# Nanobody replacements on the helical face of a MarR regulator

A tyrosine on one of the target's helices stood out at this site, because both CDR1 and CDR3 of the starting nanobody leaned on it. The target was a MarR family winged helix-turn-helix transcriptional regulator from Streptococcus.

Target sequence: MTETAISILIKRASLAFDKQANEQLVRIGLTNSQYKILKFLYRQPSLSVTQRMIEQHFDMSNPTVTGILQNLEKNDFIYRQTNPKDARSKVIGLSQKTLDMTDELLALGAAIDQELTKNLSSSDKENLKHLLQQLLGDSPC

Starting nanobody: QVQLQESGGGLVQAGGSLRLSCAVSGILSIYYAAYWYRQAPGKQRELVAIILGRGSTNYADSAKGRFTISRDNTKNTVYLQMDNLKPEDTAVYYCNARFFSDEYWGQGTQVTVSS

The predicted pose of the binder on its target:
């Protein structure tokens, strides 16, 4: 019997997460890249995010982010407005359509996580989280 | 560094009221969902009330009509107003916040209702 290396199991778990995410995102008309940007906007104070911040956070090129933002704006998931404190920049906001979907969007992440970990007890989930944080070098507290 | 700090627990006579507070720090967004749970000695933790990211609320049957969950987004604080308290409400009350796939718990605050 061949034991699978931890690194391979981590990679396979990541692919399983992507599959679950794609299945849920298709239902609401979003790509994974679009969803990641919406999540980033939700995590930031209202109207505090510029395109440069997105490029830096995700390590994405300007043309790539421009394309994603154009599609999000075209489909009314975001809007952009001139920064009142700096007319040379624009800030990005969540549209009313997106805000009306807030509970669905927030639940999506939890639903994916719960499906991925459904065979784990509560204590095993906590242990796994702790071990992954240690592996990644994240703060233990 | 997300932290949830409960306060407002204590000893109260049956029929009395308490207001629990949960101060949320480290989440910059106001769109997280917040929950109050409670756990009595020897029993499993049970849901008491929910306030969703858009402000919709939901309550366990045991809390309906007596408890009110609310939030103050300027203070980033979630409240549980508990009225007409009964000895059966004695428990440790926990604040819980969920934001996408992340889940955070407070340390709990003790509520004791004397007969």
């Amino acid at each position: 019997m061949t034991e699978t290396a931890i690194s391979i199991l981590i990679k396979r778990a990541s692919l399983a997460f992507d599959k679950q995410a794609n299945e849920q995102l298709v239902r609401i008309g979003l790509t994974n890249s679009q969803y990641k940007i919406l999540k980033f906007l939700y995590r930031q104070p209202s109207l505090s995010v510029t395109q440069r911040m997105i490029e830096q956070h995700f390590d994405m090129s300007n043309p790539t982010v421009t394309g994603i933002l154009q599609n999000l704006e075209k489909n009314d998931f975001i809007y952009r407005q001139t920064n009142p404190k700096d007319a040379r920049s624009k800030v990005i906001g969540l549209s009313q359509k997106t805000l009306d979907m807030t509970d669905e969007l927030l639940a999506l992440g939890a639903a994916i996580d719960q499906e991925l970990t459904k065979n784990l007890s509560s204590s095993d989930k906590e242990n796994l989280k702790h071990l992954l944080q240690q592996l990644l070098g994240d703060s233990p507290c | 560094q997300v932290q949830l700090q409960e306060s407002g627990g204590g000893l109260v006579q049956a029929g009395g009221s308490l207001r629990l507070s949960c101060a949320v720090s480290g989440i910059l967004s106001i769109y997280y969902a917040a929950y109050w749970y409670r756990q009595a000695p020897g029993k499993q933790r049970e849901l008491v009330a929910i306030i969703l990211g858009r402000g919709s609320t939901n309550y366990a049957d045991s809390a309906k009509g007596r408890f009110t969950i609310s939030r103050d987004n300027t203070k980033n604080t979630v409240y549980l107003q508990m009225d007409n308290l009964k000895p059966e409400d004695t428990a440790v009350y926990y604040c819980n916040a969920r934001f996408f796939s992340d889940e955070y718990w407070g340390q709990g605050t003790q509520v004791t209702v004397s007969s």

All structures and binding effects here were predicted by computation, and none was measured in a laboratory. Numbering runs sequentially along each chain, without an antibody scheme. Each round made one replacement in the parent sequence, meaning the best nanobody up to that point.

## Round 1: Arg98→Tyr

Arg98 in CDR3 had no stable contact with the target. With tyrosine there, computed binding went down, and arginine stayed. The ring rested against target Ala110, so the added contact did not explain the loss.

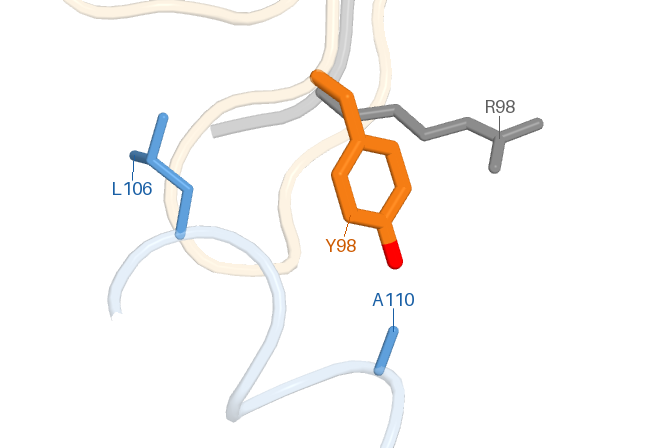
Arg98→Tyr near target Leu106 and Ala110, with the old side chain gray, the new one orange and target residues blue. Only one of the repeated predictions is pictured each time, with dashes for its possible hydrogen bonds; a bond that most other predictions lack is treated as absent in the text.

## Round 2: Ser101→Ala

Ser101 in CDR3 lay against target Gly109. Alanine was predicted to improve binding and entered the parent sequence. It packed against target Asp113 instead. The serine had made no hydrogen bond to the target, so shedding its hydroxyl may have reduced the cost of displacing water.

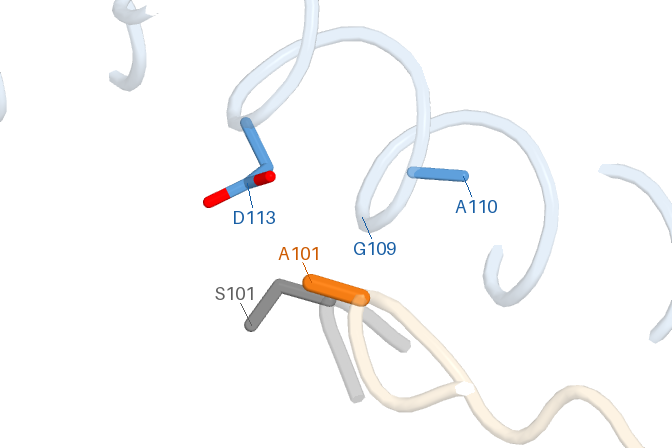
Ser101→Ala with target Gly109, Ala110 and Asp113.

## Round 3: Phe100→Tyr

Phe100 in CDR3 sat among target Tyr35, Lys39, Tyr42, Leu105 and Leu106. Predicted affinity decreased sharply with tyrosine, which was dropped. The variant had no reliable bound position. Possibly this largely hydrophobic pocket offered neither room nor a partner for a hydroxyl.

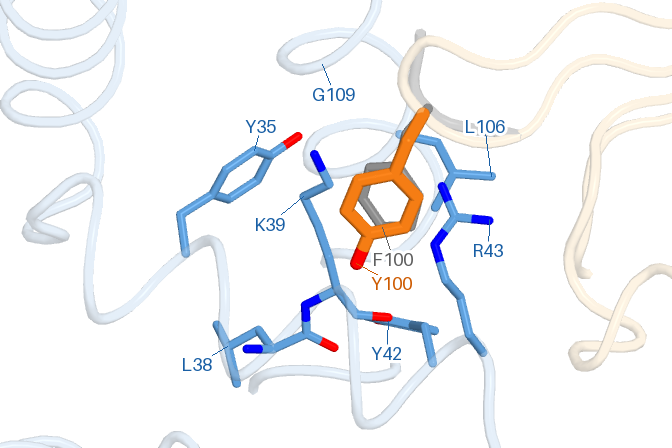
Phe100→Tyr laid onto the parent's pose, with target residues including Tyr35, Lys39, Tyr42 and Leu106.

## Round 4: Arg54→Tyr

Arg54 in CDR2 formed a salt bridge with target Asp100 and lay along Leu99, Thr102 and Asp103. It also hydrogen-bonded to the Leu99 backbone and, through its own backbone, to Asp103. Tyrosine was predicted to impair binding and was not kept. It touched Leu99 and hydrogen-bonded to target Gln96, probably a poor trade for the charge pair and the earlier hydrogen bonds.

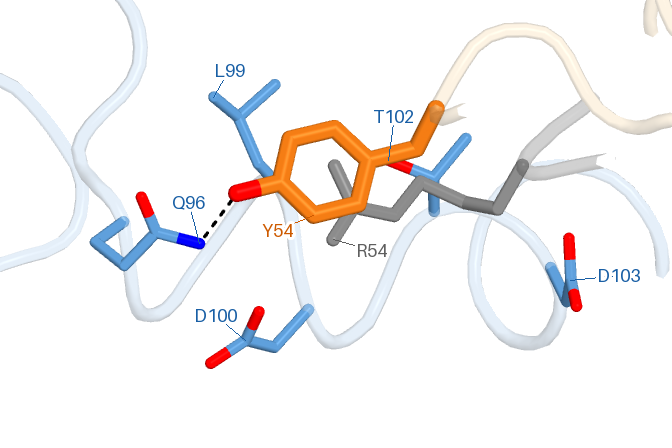
Arg54→Tyr with target Gln96, Leu99, Asp100, Thr102 and Asp103.

## Round 5: Gly53→Ser

The backbone of Gly53 in CDR2 hydrogen-bonded to target Asp103. Computed binding went up with serine, which was carried forward. That bond persisted, and nanobody Phe100 gained contact with target Gly109, although Arg54 lost packing against target Leu99 and Thr102, as did Phe99 against target Leu106. Serine, being less flexible than glycine, may have steadied the loop.

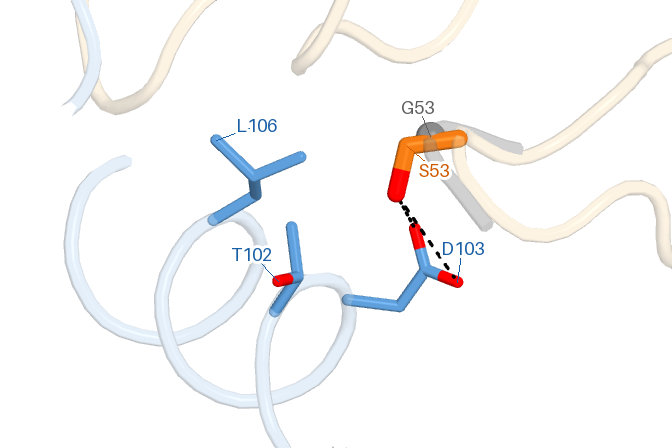
Gly53→Ser with target Thr102, Asp103 and Leu106.

## Round 6: Arg98→Tyr

In the updated parent sequence, Arg98 still lacked a steady target partner. Predicted affinity decreased with tyrosine, so arginine remained. The ring met target Leu106 and Ala110 and hydrogen-bonded to the Ala110 backbone. Losses elsewhere may have outweighed this: nanobody Arg54 lost its hydrogen bond to target Leu99, while Phe100 and Ala101 left target Gly109 and Asp113, respectively.

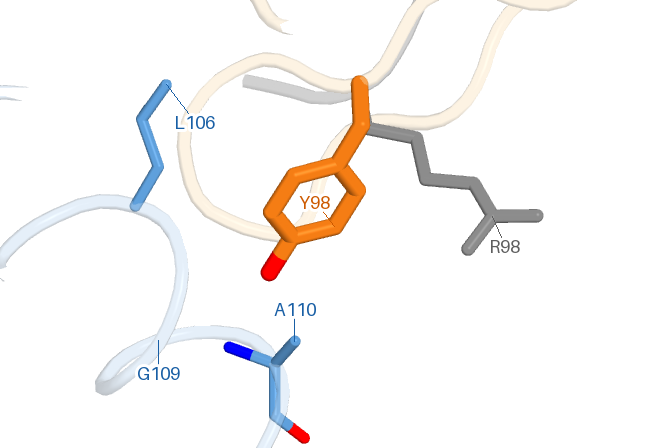
Arg98→Tyr with target Leu106, Gly109 and Ala110.

## Round 7: Asp102→Leu

Asp102 in CDR3 formed a salt bridge with target Arg43. Leucine left computed binding essentially unchanged, and the parent sequence was retained. The new side chain made no lasting target contact, which suggested that the bridge contributed little net energy.

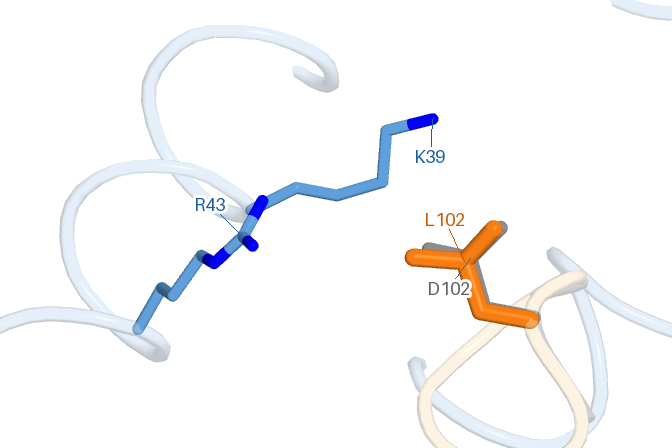
Asp102→Leu with target Lys39 and Arg43.

## Round 8: Phe100→Met

Nanobody Phe100 filled its pocket beside target Tyr42 and now also reached Gly109. Methionine sent computed binding far down and was discarded. No dependable pose emerged, but a flexible chain plausibly could not replace a flat, rigid ring.

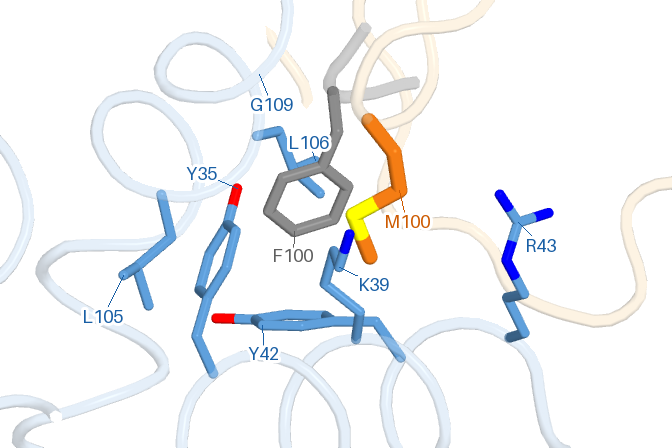
Phe100→Met with target residues including Tyr35, Lys39, Tyr42, Leu105 and Leu106.

## Round 9: Phe100→Trp

The parent's Phe100 touched target Tyr35, Lys39, Tyr42, Leu105, Leu106 and Gly109. Tryptophan was predicted to impair binding severely, and phenylalanine stayed. Only the Gly109 contact disappeared, which hardly explained so large a drop. The bulkier ring may have fitted with strain.

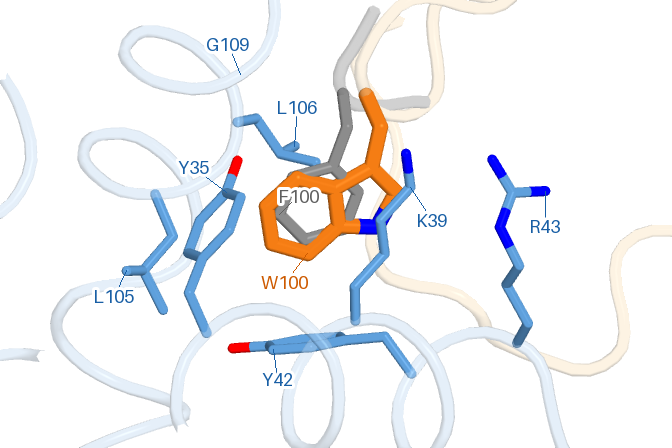
Phe100→Trp with target residues including Tyr35, Tyr42, Leu106 and Gly109.

## Round 10: Ala33→Val

Ala33 in CDR1 only grazed target Leu106. Predicted affinity increased with valine, and it joined the parent sequence. Valine brushed target Asp103 and Leu106, while nanobody Asp102 gained a salt bridge to target Lys39. With direct contact so light, the benefit may have come from better positioning of neighboring loops.

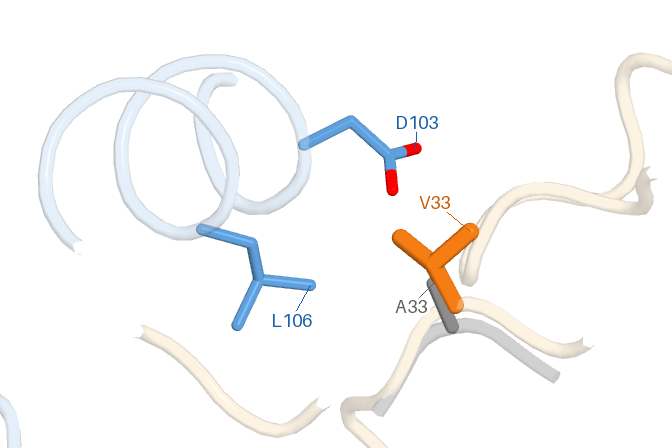
Ala33→Val with target Asp103 and Leu106.

## Round 11: Arg98→Tyr

Nanobody Arg98 now made faint contact with target Ala110 and Gln114. Computed binding went down steeply with tyrosine, which was rejected. It packed against target Leu106 and Ala110 and hydrogen-bonded to their backbones, but nanobody Phe99 lost target Lys39 and Ala101 lost target Asp113. Accommodating the ring may have disturbed the rest of CDR3.

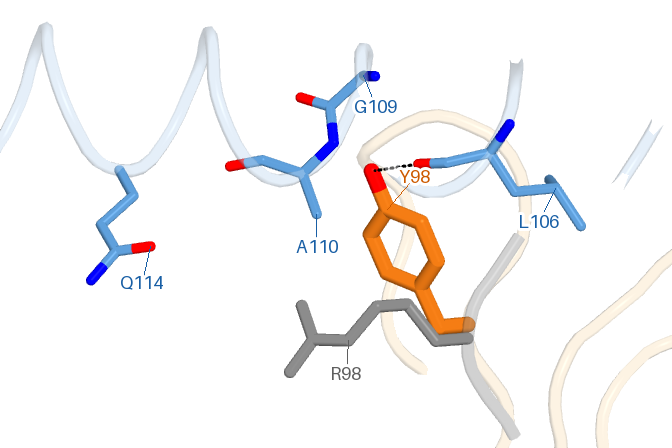
Arg98→Tyr with target Leu106, Gly109, Ala110 and Gln114.

## Round 12: Phe99→Leu

Phe99 in CDR3 covered target Lys39, Tyr42 and Arg43. Leucine decreased predicted affinity and was not adopted. It packed only against Arg43, to which its backbone also hydrogen-bonded, and nanobody Asp102 lost its bridge to Lys39. The smaller side chain apparently could not span the same surface.

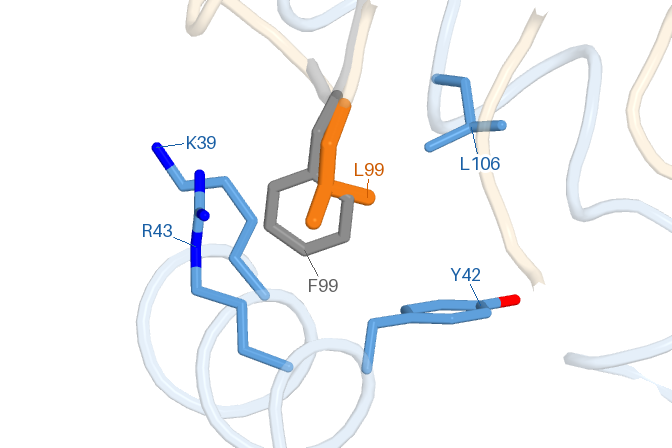
Phe99→Leu with target Lys39, Tyr42, Arg43 and Leu106.

## Round 13: Phe100→Ile

Target Tyr35, Lys39, Tyr42, Leu105 and Leu106 surrounded nanobody Phe100. Isoleucine brought a large decrease in predicted affinity and was set aside. It missed Tyr35, and the nanobody shifted, costing Arg54 its bridge to target Asp100 and Phe99 its contacts with target Lys39 and Tyr42. The phenyl ring therefore seemed to help position the whole interface.

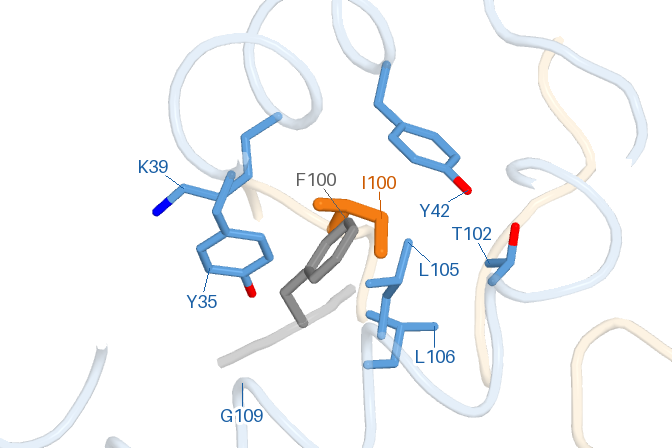
Phe100→Ile with target residues including Tyr35, Lys39, Tyr42 and Leu105.

## Round 14: Phe99→Asp

Nanobody Phe99 lay across target Tyr42 and the positively charged Lys39 and Arg43. Aspartate was predicted to impair binding greatly, so the ring stayed. It formed no salt bridge and merely skimmed target Leu106. Nanobody Ser29, Ala101 and Asp102 also lost their respective links to target Tyr42, Asp113 and Lys39. Lysine and arginine have long nonpolar stems, and covering these probably mattered more here than matching their charge.

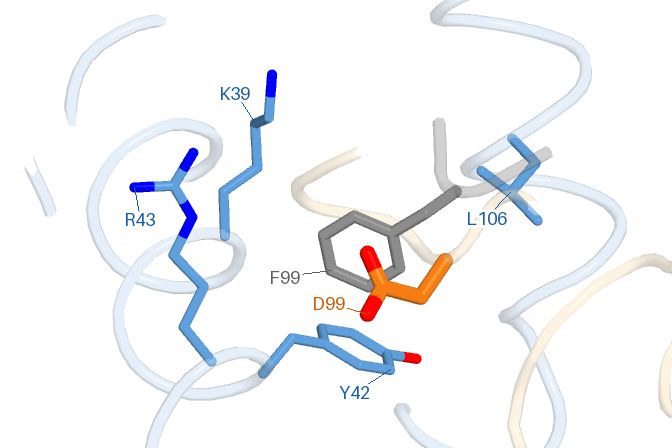
Phe99→Asp with target Lys39, Tyr42, Arg43 and Leu106.

## Round 15: Tyr32→Ser

Tyr32 in CDR1 had only marginal contact with target Leu106. With serine, computed binding went down, and tyrosine was retained. The contact remained marginal and offered no explanation, though the ring may have supported the nanobody's own loops.

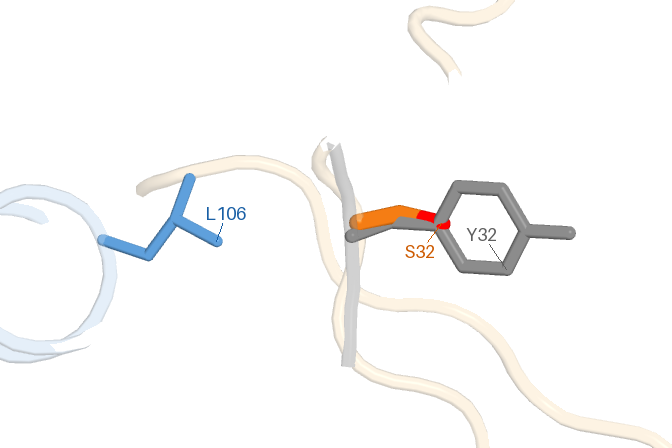
Tyr32→Ser with target Leu106.

## Round 16: Leu52→Glu

Leu52 in CDR2 rested against target Asp103. Predicted affinity decreased with glutamate, leaving the parent sequence as it was. Glutamate kept the contact but placed its negative charge beside that of Asp103, making repulsion the likely cause.

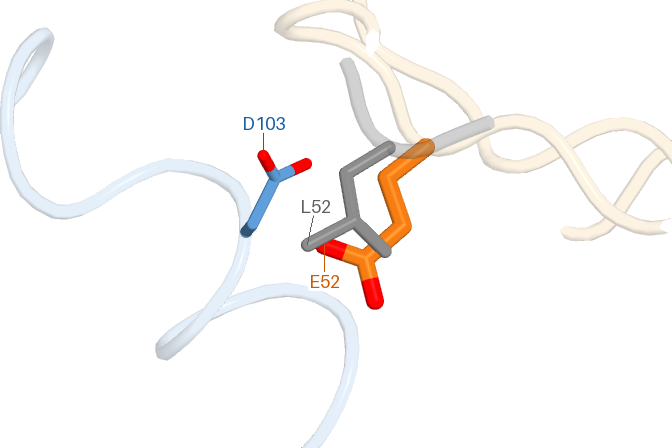
Leu52→Glu with target Asp103.

## The final design and what the target favored

The best design combined Ala33→Val, Gly53→Ser and Ser101→Ala. Its computed binding was far better than that of the starting nanobody, and its interface was predicted with confidence.

Final nanobody: QVQLQESGGGLVQAGGSLRLSCAVSGILSIYYVAYWYRQAPGKQRELVAIILSRGSTNYADSAKGRFTISRDNTKNTVYLQMDNLKPEDTAVYYCNARFFADEYWGQGTQVTVSS

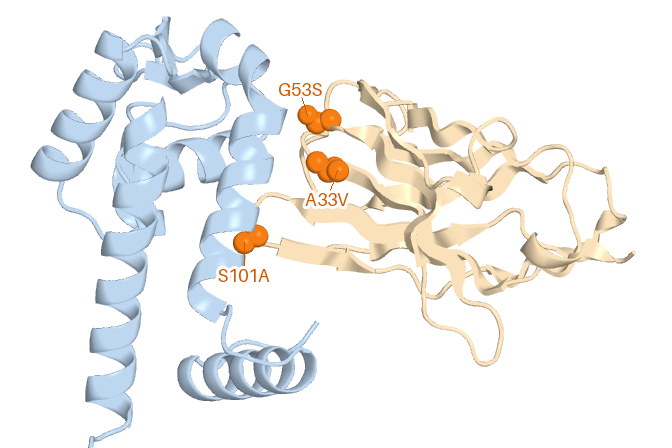
The whole final complex, with the target pale blue, the nanobody pale orange and side chains that differ from the start as orange spheres.

Above all, the predictions favored phenylalanine at nanobody position 100, in the pocket formed by target Tyr35, Lys39, Tyr42, Leu105 and Leu106. They favored another at position 99, across target Lys39, Tyr42 and Arg43. In CDR1, Ser29 and Tyr31 also held target Tyr42, although neither was varied.

Facing the target's acidic Asp100 and Asp103, the preferred CDR2 had uncharged Leu52, positive Arg54 and Ser53, which in the final model hydrogen-bonded to Asp103 through both backbone and side chain. At the margins, the predictions favored small nonpolar side chains at nanobody positions 33 and 101 and keeping Tyr32. The charge on nanobody Asp102 seemed dispensable when tested, before it also reached target Lys39.

The predictions argued against larger, more polar or nonaromatic side chains at position 100, losing the ring at 99, and negative charge at 52 or 99. They also disfavored tyrosine at 98, which added target contacts yet lowered computed binding every time.